# Substitutions in a minibinder against SdhE

The target is the FAD assembly factor SdhE from Gammaproteobacteria.

Target sequence: MSDITQYNRLFWHSRRGMLELDLLLLPFLEEVYRDLPAEDQKRYEQLLTCEDTDMFEWFMQRSQPKDPELRRIVELIIKHAGPV

Starting binder sequence: SELLKKLVKKLNGQTNPEIIKKEIIKFSVDVVKEKYGINISESDVEIDEFVFKPSYLRVLVEIDTDEGLIFIFPRFIIENGIIDYPDVEIAFYN

The two are predicted to dock like this:
Amino acid sequence: MSDITQYNRLFWHSRRGMLELDLLLLPFLEEVYRDLPAEDQKRYEQLLTCEDTDMFEWFMQRSQPKDPELRRIVELIIKHAGPV
Amino acid sequence: SELLKKLVKKLNGQTNPEIIKKEIIKFSVDVVKEKYGINISESDVEIDEFVFKPSYLRVLVEIDTDEGLIFIFPRFIIENGIIDYPDVEIAFYN
């Protein structure tokens, strides 16, 4: 019950102003987040406090976060989005 | 839909974030009443995220009621100060 409430809050926090971000964040949340170690879950939550345009640049690999915690979670999301 | 049209009319041309927040809060009270029959006050409405840019406005509203948790997510496309594509998603978790 509390895990479902937390997931629902994360779902809405994962919605952004750019469709491209929704297409990366929401599948990761639905498919990966629950199985992450707690530290990576906290990194995801930290990522959601970032600006949309910063995240877009990171996911497009035009730049990297300066914070190693953010770099870790961005790498995981990019890896998930790449499977064929 | 009449509530959304009323909100859009009030927000067109608006540049003051505090006025926008007030109108979003008023809209949230009204739409929760209309859609779910739940009476809340403006003080029950939390704005978790507020992002106002020249080309879009997105707001995450959270309302924790005795009957459940409500999210309201306006995401509006703005062109020349005018809302071009008003989109509001609402979820109720009980």

All structures and outcomes here are computed rather than measured, so real binding may differ.

## R58P

Q: What happens when proline replaces the binder's Arg58, in strand 2?

A: Predicted binding is far weaker, and the starting design stays. Arg58 lies against target Arg16, despite their like charges, and forms a salt bridge with target Asp52. The variant has no reliable placement on the target. Proline removes the charged side chain and probably also disturbs the strand.

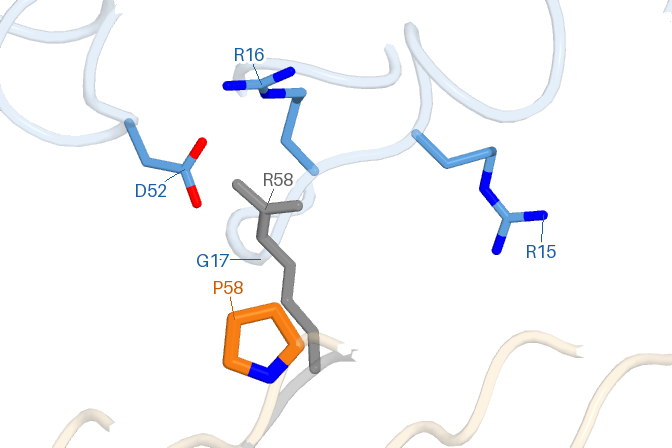
R58P laid onto the earlier pose, with the old side chain gray, the new one orange, and target Arg15, Arg16, Gly17 and Asp52 blue. Dashes in these pictures mark polar contacts in a single prediction; the description keeps to bonds found in a majority of the models.

## D48Y

Q: How does tyrosine fare in place of binder Asp48, in strand 1?

A: It brings a large predicted loss and is dropped. Asp48 rests against target His13, whereas the variant finds no clear binding position. A bulky, neutral ring may fit poorly where a small acid sits.

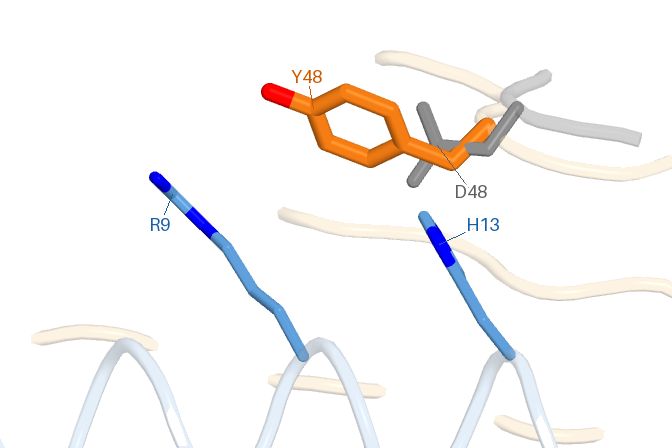
D48Y with target Arg9 and His13.

## A91P

Q: What does proline do in place of binder Ala91, in strand 4?

A: It is predicted to improve binding, making this the best design so far. Ala91 touches target Trp12, while Pro91 only grazes target Asn8, and the binder shifts. Binder Asp48 and Glu49 leave target His13 and form salt bridges with target Arg9, and binder Tyr56 loses its hydrogen bond to target Asp52. The gain may come from this repositioning more than from proline's own contact.

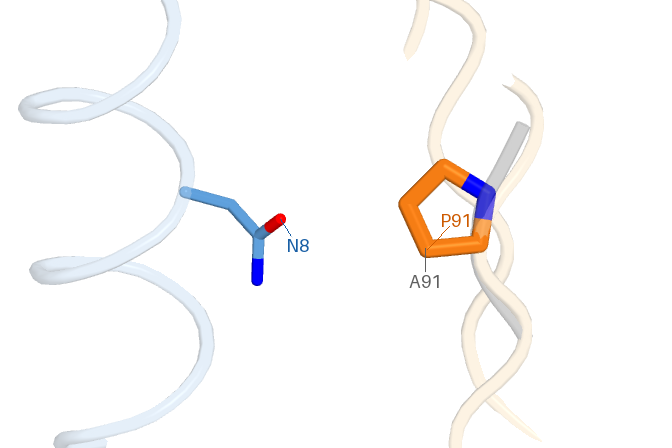
A91P with target Asn8, the old binder laid onto the new pose.

## V59M

Q: What follows when binder Val59, in strand 2, becomes methionine?

A: Predicted binding is weaker, so valine stays. Both residues make a backbone hydrogen bond to target Trp12, but in the variant the neighbouring binder Arg58 no longer lies against target Arg16. Valine suits strands well and may hold this stretch in better shape.

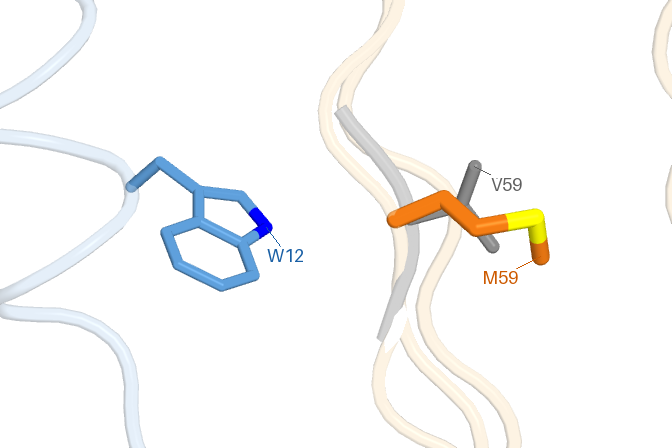
V59M with target Trp12.

## E49G and V51D

Q: What if binder Glu49 becomes glycine and Val51 becomes aspartate, both in strand 1?

A: The pair gives a predicted gain and is carried forward. Glu49 loses its salt bridge to target Arg9, and both positions go from packing against target Trp12 to skimming it. Binder Asp48 stops packing against Arg9 and binder Val59 loses its bond to Trp12, while binder Phe71 reaches target Ile4. These mostly lost contacts do not explain the gain, and neither substitution can be credited alone.

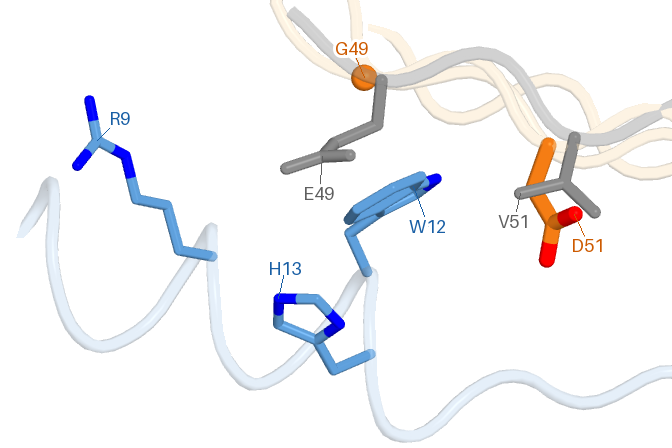
E49G and V51D with target Arg9, Trp12 and His13.

## D51F

Q: How does phenylalanine compare with the binder's new Asp51?

A: It is predicted to impair binding severely, and aspartate is kept. Asp51 hardly meets target Trp12, and the variant cannot be placed with confidence. The ring may crowd this edge of the interface, since the smaller valine and aspartate both allow a defined pose.

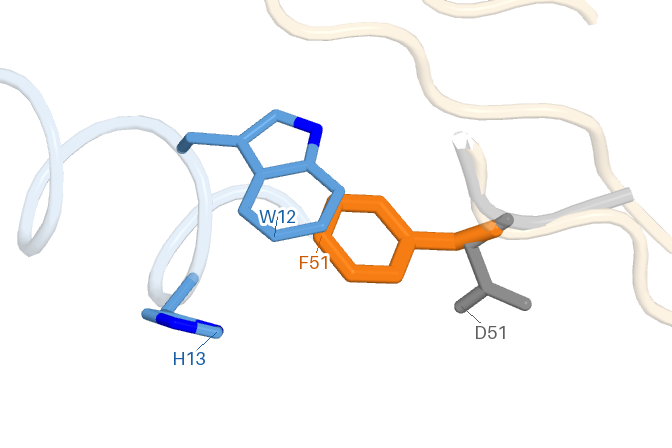
D51F laid onto the earlier pose, with target Trp12 and His13.

## F73Y

Q: What comes of turning binder Phe73, in strand 3, into tyrosine?

A: The result is a large predicted loss, so Phe73 remains. Both rings sit against target Asn8, Phe11 and Trp12, and both residues make a backbone hydrogen bond to target Arg15. Tyrosine adds a hydrogen bond to Asn8 and other contacts appear nearby, though binder Glu89 leaves Phe11. The contacts do not account for so large a loss, but burying a polar hydroxyl may be costly here.

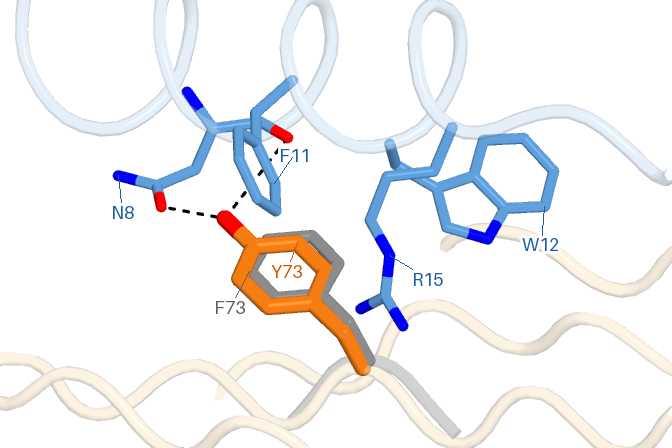
F73Y with target Asn8, Phe11, Trp12 and Arg15.

## R58W

Q: What is the effect of tryptophan at binder position 58?

A: Predicted binding is much weaker, and the variant is set aside. In the best design so far, Arg58 hydrogen bonds to the backbone of target Trp12 and Arg15 and lies along target Trp12 and Arg16. The variant has no dependable pose, perhaps because a rigid indole cannot reproduce those bonds.

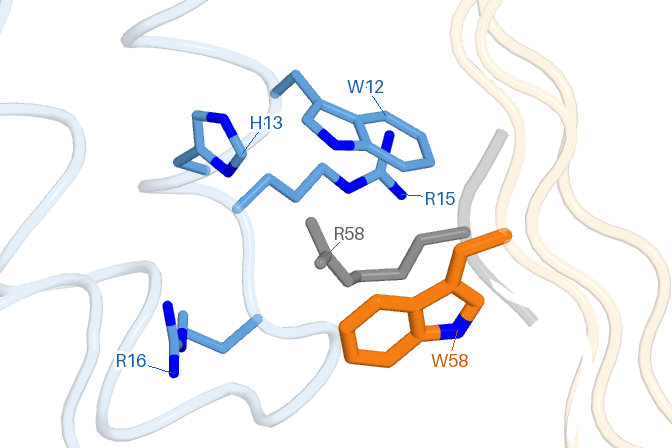
R58W with target Trp12, His13, Arg15 and Arg16.

## P91A

Q: What happens when binder Pro91 returns to alanine?

A: Predicted binding is stronger, and this becomes the best design so far. Either residue only brushes target Asn8, but binder Asp87 gains a backbone hydrogen bond to target Arg15. Alanine may let strand 4 lie more regularly. Since the opposite substitution gives a predicted gain in the starting design, the preference seems to depend on the pose and the surrounding sequence.

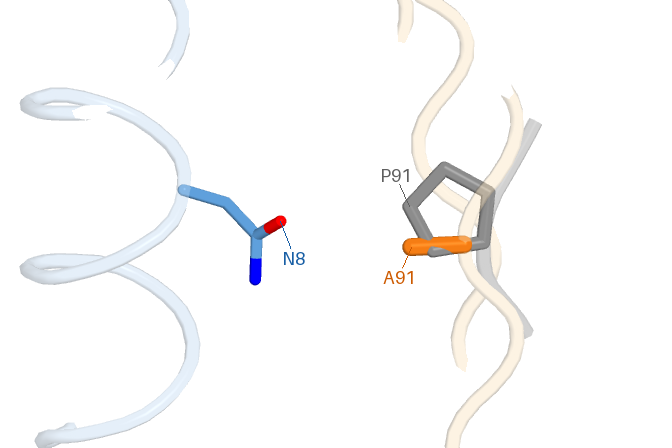
P91A with target Asn8.

## R58K and L60Y

Q: How does the binder fare with lysine for Arg58 and tyrosine for Leu60, both in strand 2?

A: The predicted loss is large, and neither is kept. Arg58 bonds to the target backbone and Leu60 rests on target Arg9 and Trp12, but the variant's placement is uncertain. Lysine keeps the charge without arginine's forked hydrogen-bonding tip, and tyrosine adds bulk. Either could be responsible.

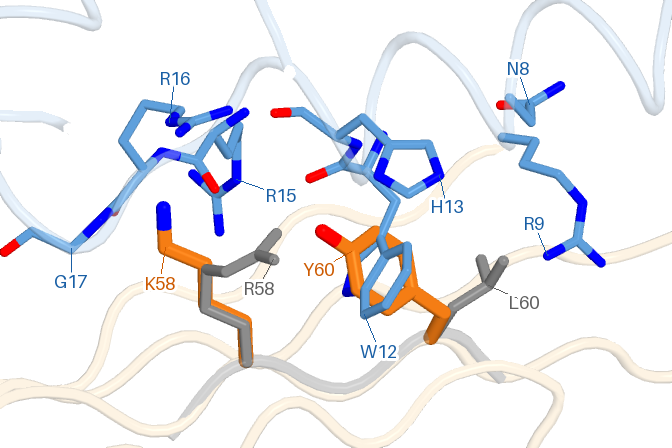
R58K and L60Y laid onto the earlier pose, with target residues including Arg9, Trp12, Arg15 and Arg16.

## L60I

Q: What if binder Leu60 becomes its isomer, isoleucine?

A: This is predicted to impair binding greatly, so leucine stays. Leucine's packing against target Arg9 and Trp12 gives way to a complex with no clear arrangement. Isoleucine is similarly hydrophobic but branches nearer the backbone, which suggests that shape matters here.

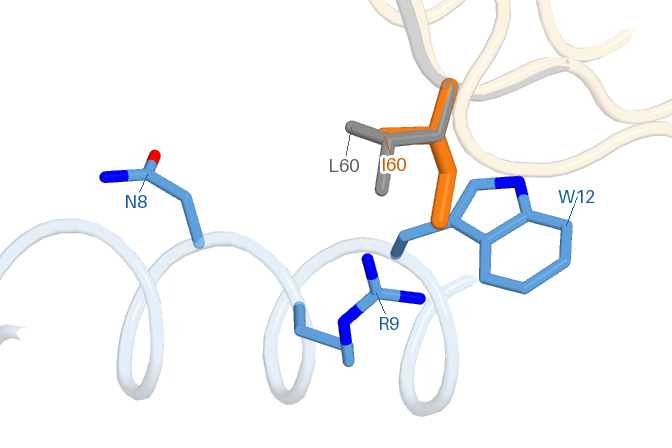
L60I laid onto the earlier pose, with target Asn8, Arg9 and Trp12.

## R58I

Q: How does isoleucine do in place of binder Arg58?

A: Predicted binding is far weaker, and arginine is retained. No trustworthy pose emerges. A short, nonpolar side chain cannot make arginine's hydrogen bonds to the backbone of target Trp12 and Arg15. This and the earlier variants at this position fit a need for both arginine's reach and its guanidinium group.

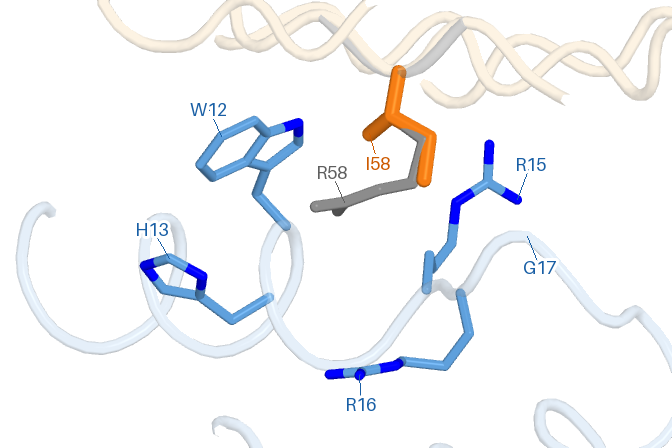
R58I laid onto the earlier pose, with target Trp12, His13, Arg15, Arg16 and Gly17.

## F71D and F73W

Q: What follows when binder Phe71 becomes aspartate and Phe73 becomes tryptophan, both in strand 3?

A: Together they bring a large predicted loss, and both phenylalanines stay. Phe71 covers target Ile4, Thr5 and Asn8, and Phe73 sits against target Asn8, Phe11 and Trp12, whereas the variant has no well-defined position. Aspartate puts a charge where a nonpolar ring meets the target helix, and tryptophan may be too large for its site. Their effects cannot be separated here.

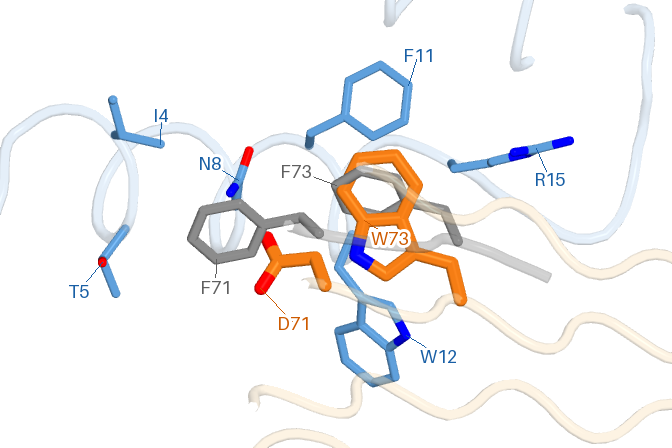
F71D and F73W with target Ile4, Thr5, Asn8, Phe11, Trp12 and Arg15.

## V31L

Q: What does leucine do in place of binder Val31, in helix 2?

A: Predicted binding is about unchanged, and the best design so far keeps valine. Neither residue is in lasting contact with the target, which probably explains the tolerance. A salt bridge appears between binder Asp48 and target Arg9, with no evident benefit.

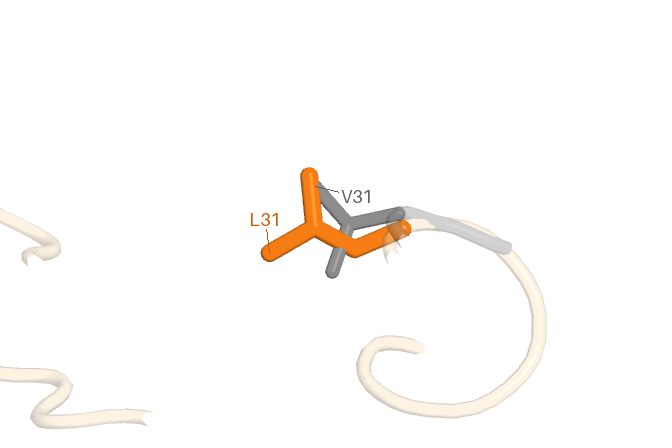
V31L, with no target residue close enough to be drawn.

## L60M and F71S

Q: What happens with methionine for binder Leu60, in strand 2, and serine for binder Phe71, in strand 3?

A: Predicted binding is weaker, and the pair is dropped. Met60 keeps leucine's contacts with target Arg9 and Trp12 and also reaches target Asn8. Ser71 hydrogen bonds to Asn8 but gives up the ring's packing against target Ile4, Thr5 and Asn8. Binder Tyr93 also stops packing against Asn8, and binder Arg58 no longer lies along target Arg16, though it gains a bond to the backbone of target His13. The missing ring is a plausible cause, but neither substitution is tested alone.

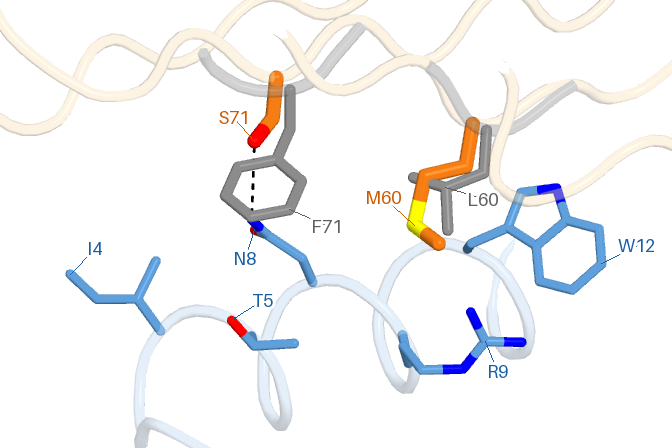
L60M and F71S with target Ile4, Thr5, Asn8, Arg9 and Trp12.

## F50V and D87H

Q: What if binder Phe50, in strand 1, becomes valine and binder Asp87, in strand 4, becomes histidine?

A: The pair is predicted to impair binding severely, and neither is kept. Position 50 only skims target Trp12 with either residue. Asp87 holds target Arg15 through a salt bridge and a backbone hydrogen bond, while His87 offers only a hydrogen bond, and binder Arg58 stops resting on Trp12. Losing the charge pair may outweigh any relief from removing an acid near target Asp22, although the smaller side chain at position 50 could also contribute.

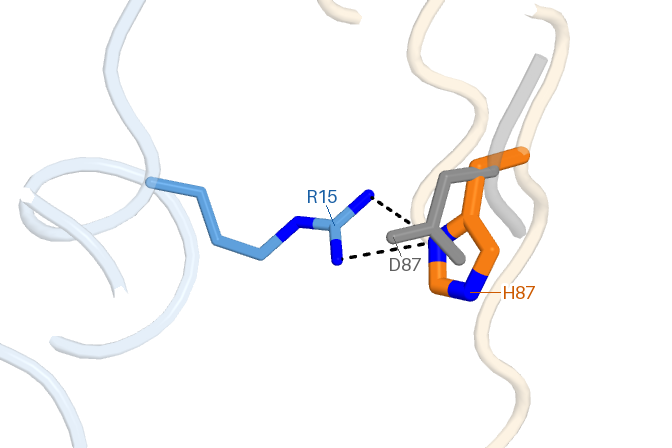
D87H with target Arg15.

## The final design

The best design overall is the variant produced by P91A. With position 91 back at alanine, it differs from the start only by E49G and V51D. Its predicted binding is far stronger than that of the starting design, and its interface is modelled with confidence.

Final binder sequence: SELLKKLVKKLNGQTNPEIIKKEIIKFSVDVVKEKYGINISESDVEIDGFDFKPSYLRVLVEIDTDEGLIFIFPRFIIENGIIDYPDVEIAFYN

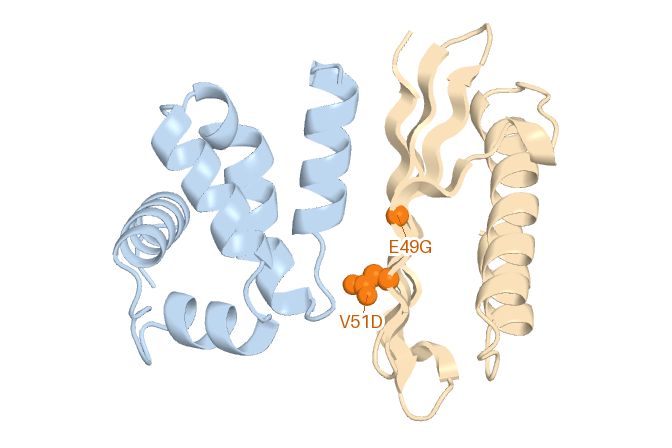
The whole final complex, with the target pale blue, the binder pale orange and the side chains that differ from the start as orange spheres.

## What this target wants from a binder

The predictions favor a sheet that lays nonpolar side chains of the right shape along the target helix around Trp12. Binder Leu60 covers target Arg9 and Trp12, binder Phe73 meets target Asn8, Phe11 and Trp12, and binder Phe71 and Tyr93 cover target Ile4 and Asn8.

Around the adjoining target loop, they favor specific polar partners. Binder Arg58 bonds to the backbone of target Trp12 and Arg15, binder Asp87 pairs with target Arg15, and binder Arg75 pairs with target Asp22 and bonds to the backbone of target Arg16. Binder Glu89 rests on target Phe11 and Arg15, while binder Tyr56, Ile77 and Tyr85 extend the interface over target Gly17 and Leu19.

In binder strand 1, the predictions favor Gly49 and Asp51 as a pair and disfavor the aromatic rings tried at positions 48 and 51. They also argue against replacing Arg58, and against even conservative substitutions at the centre of the interface, such as L60I and F73Y.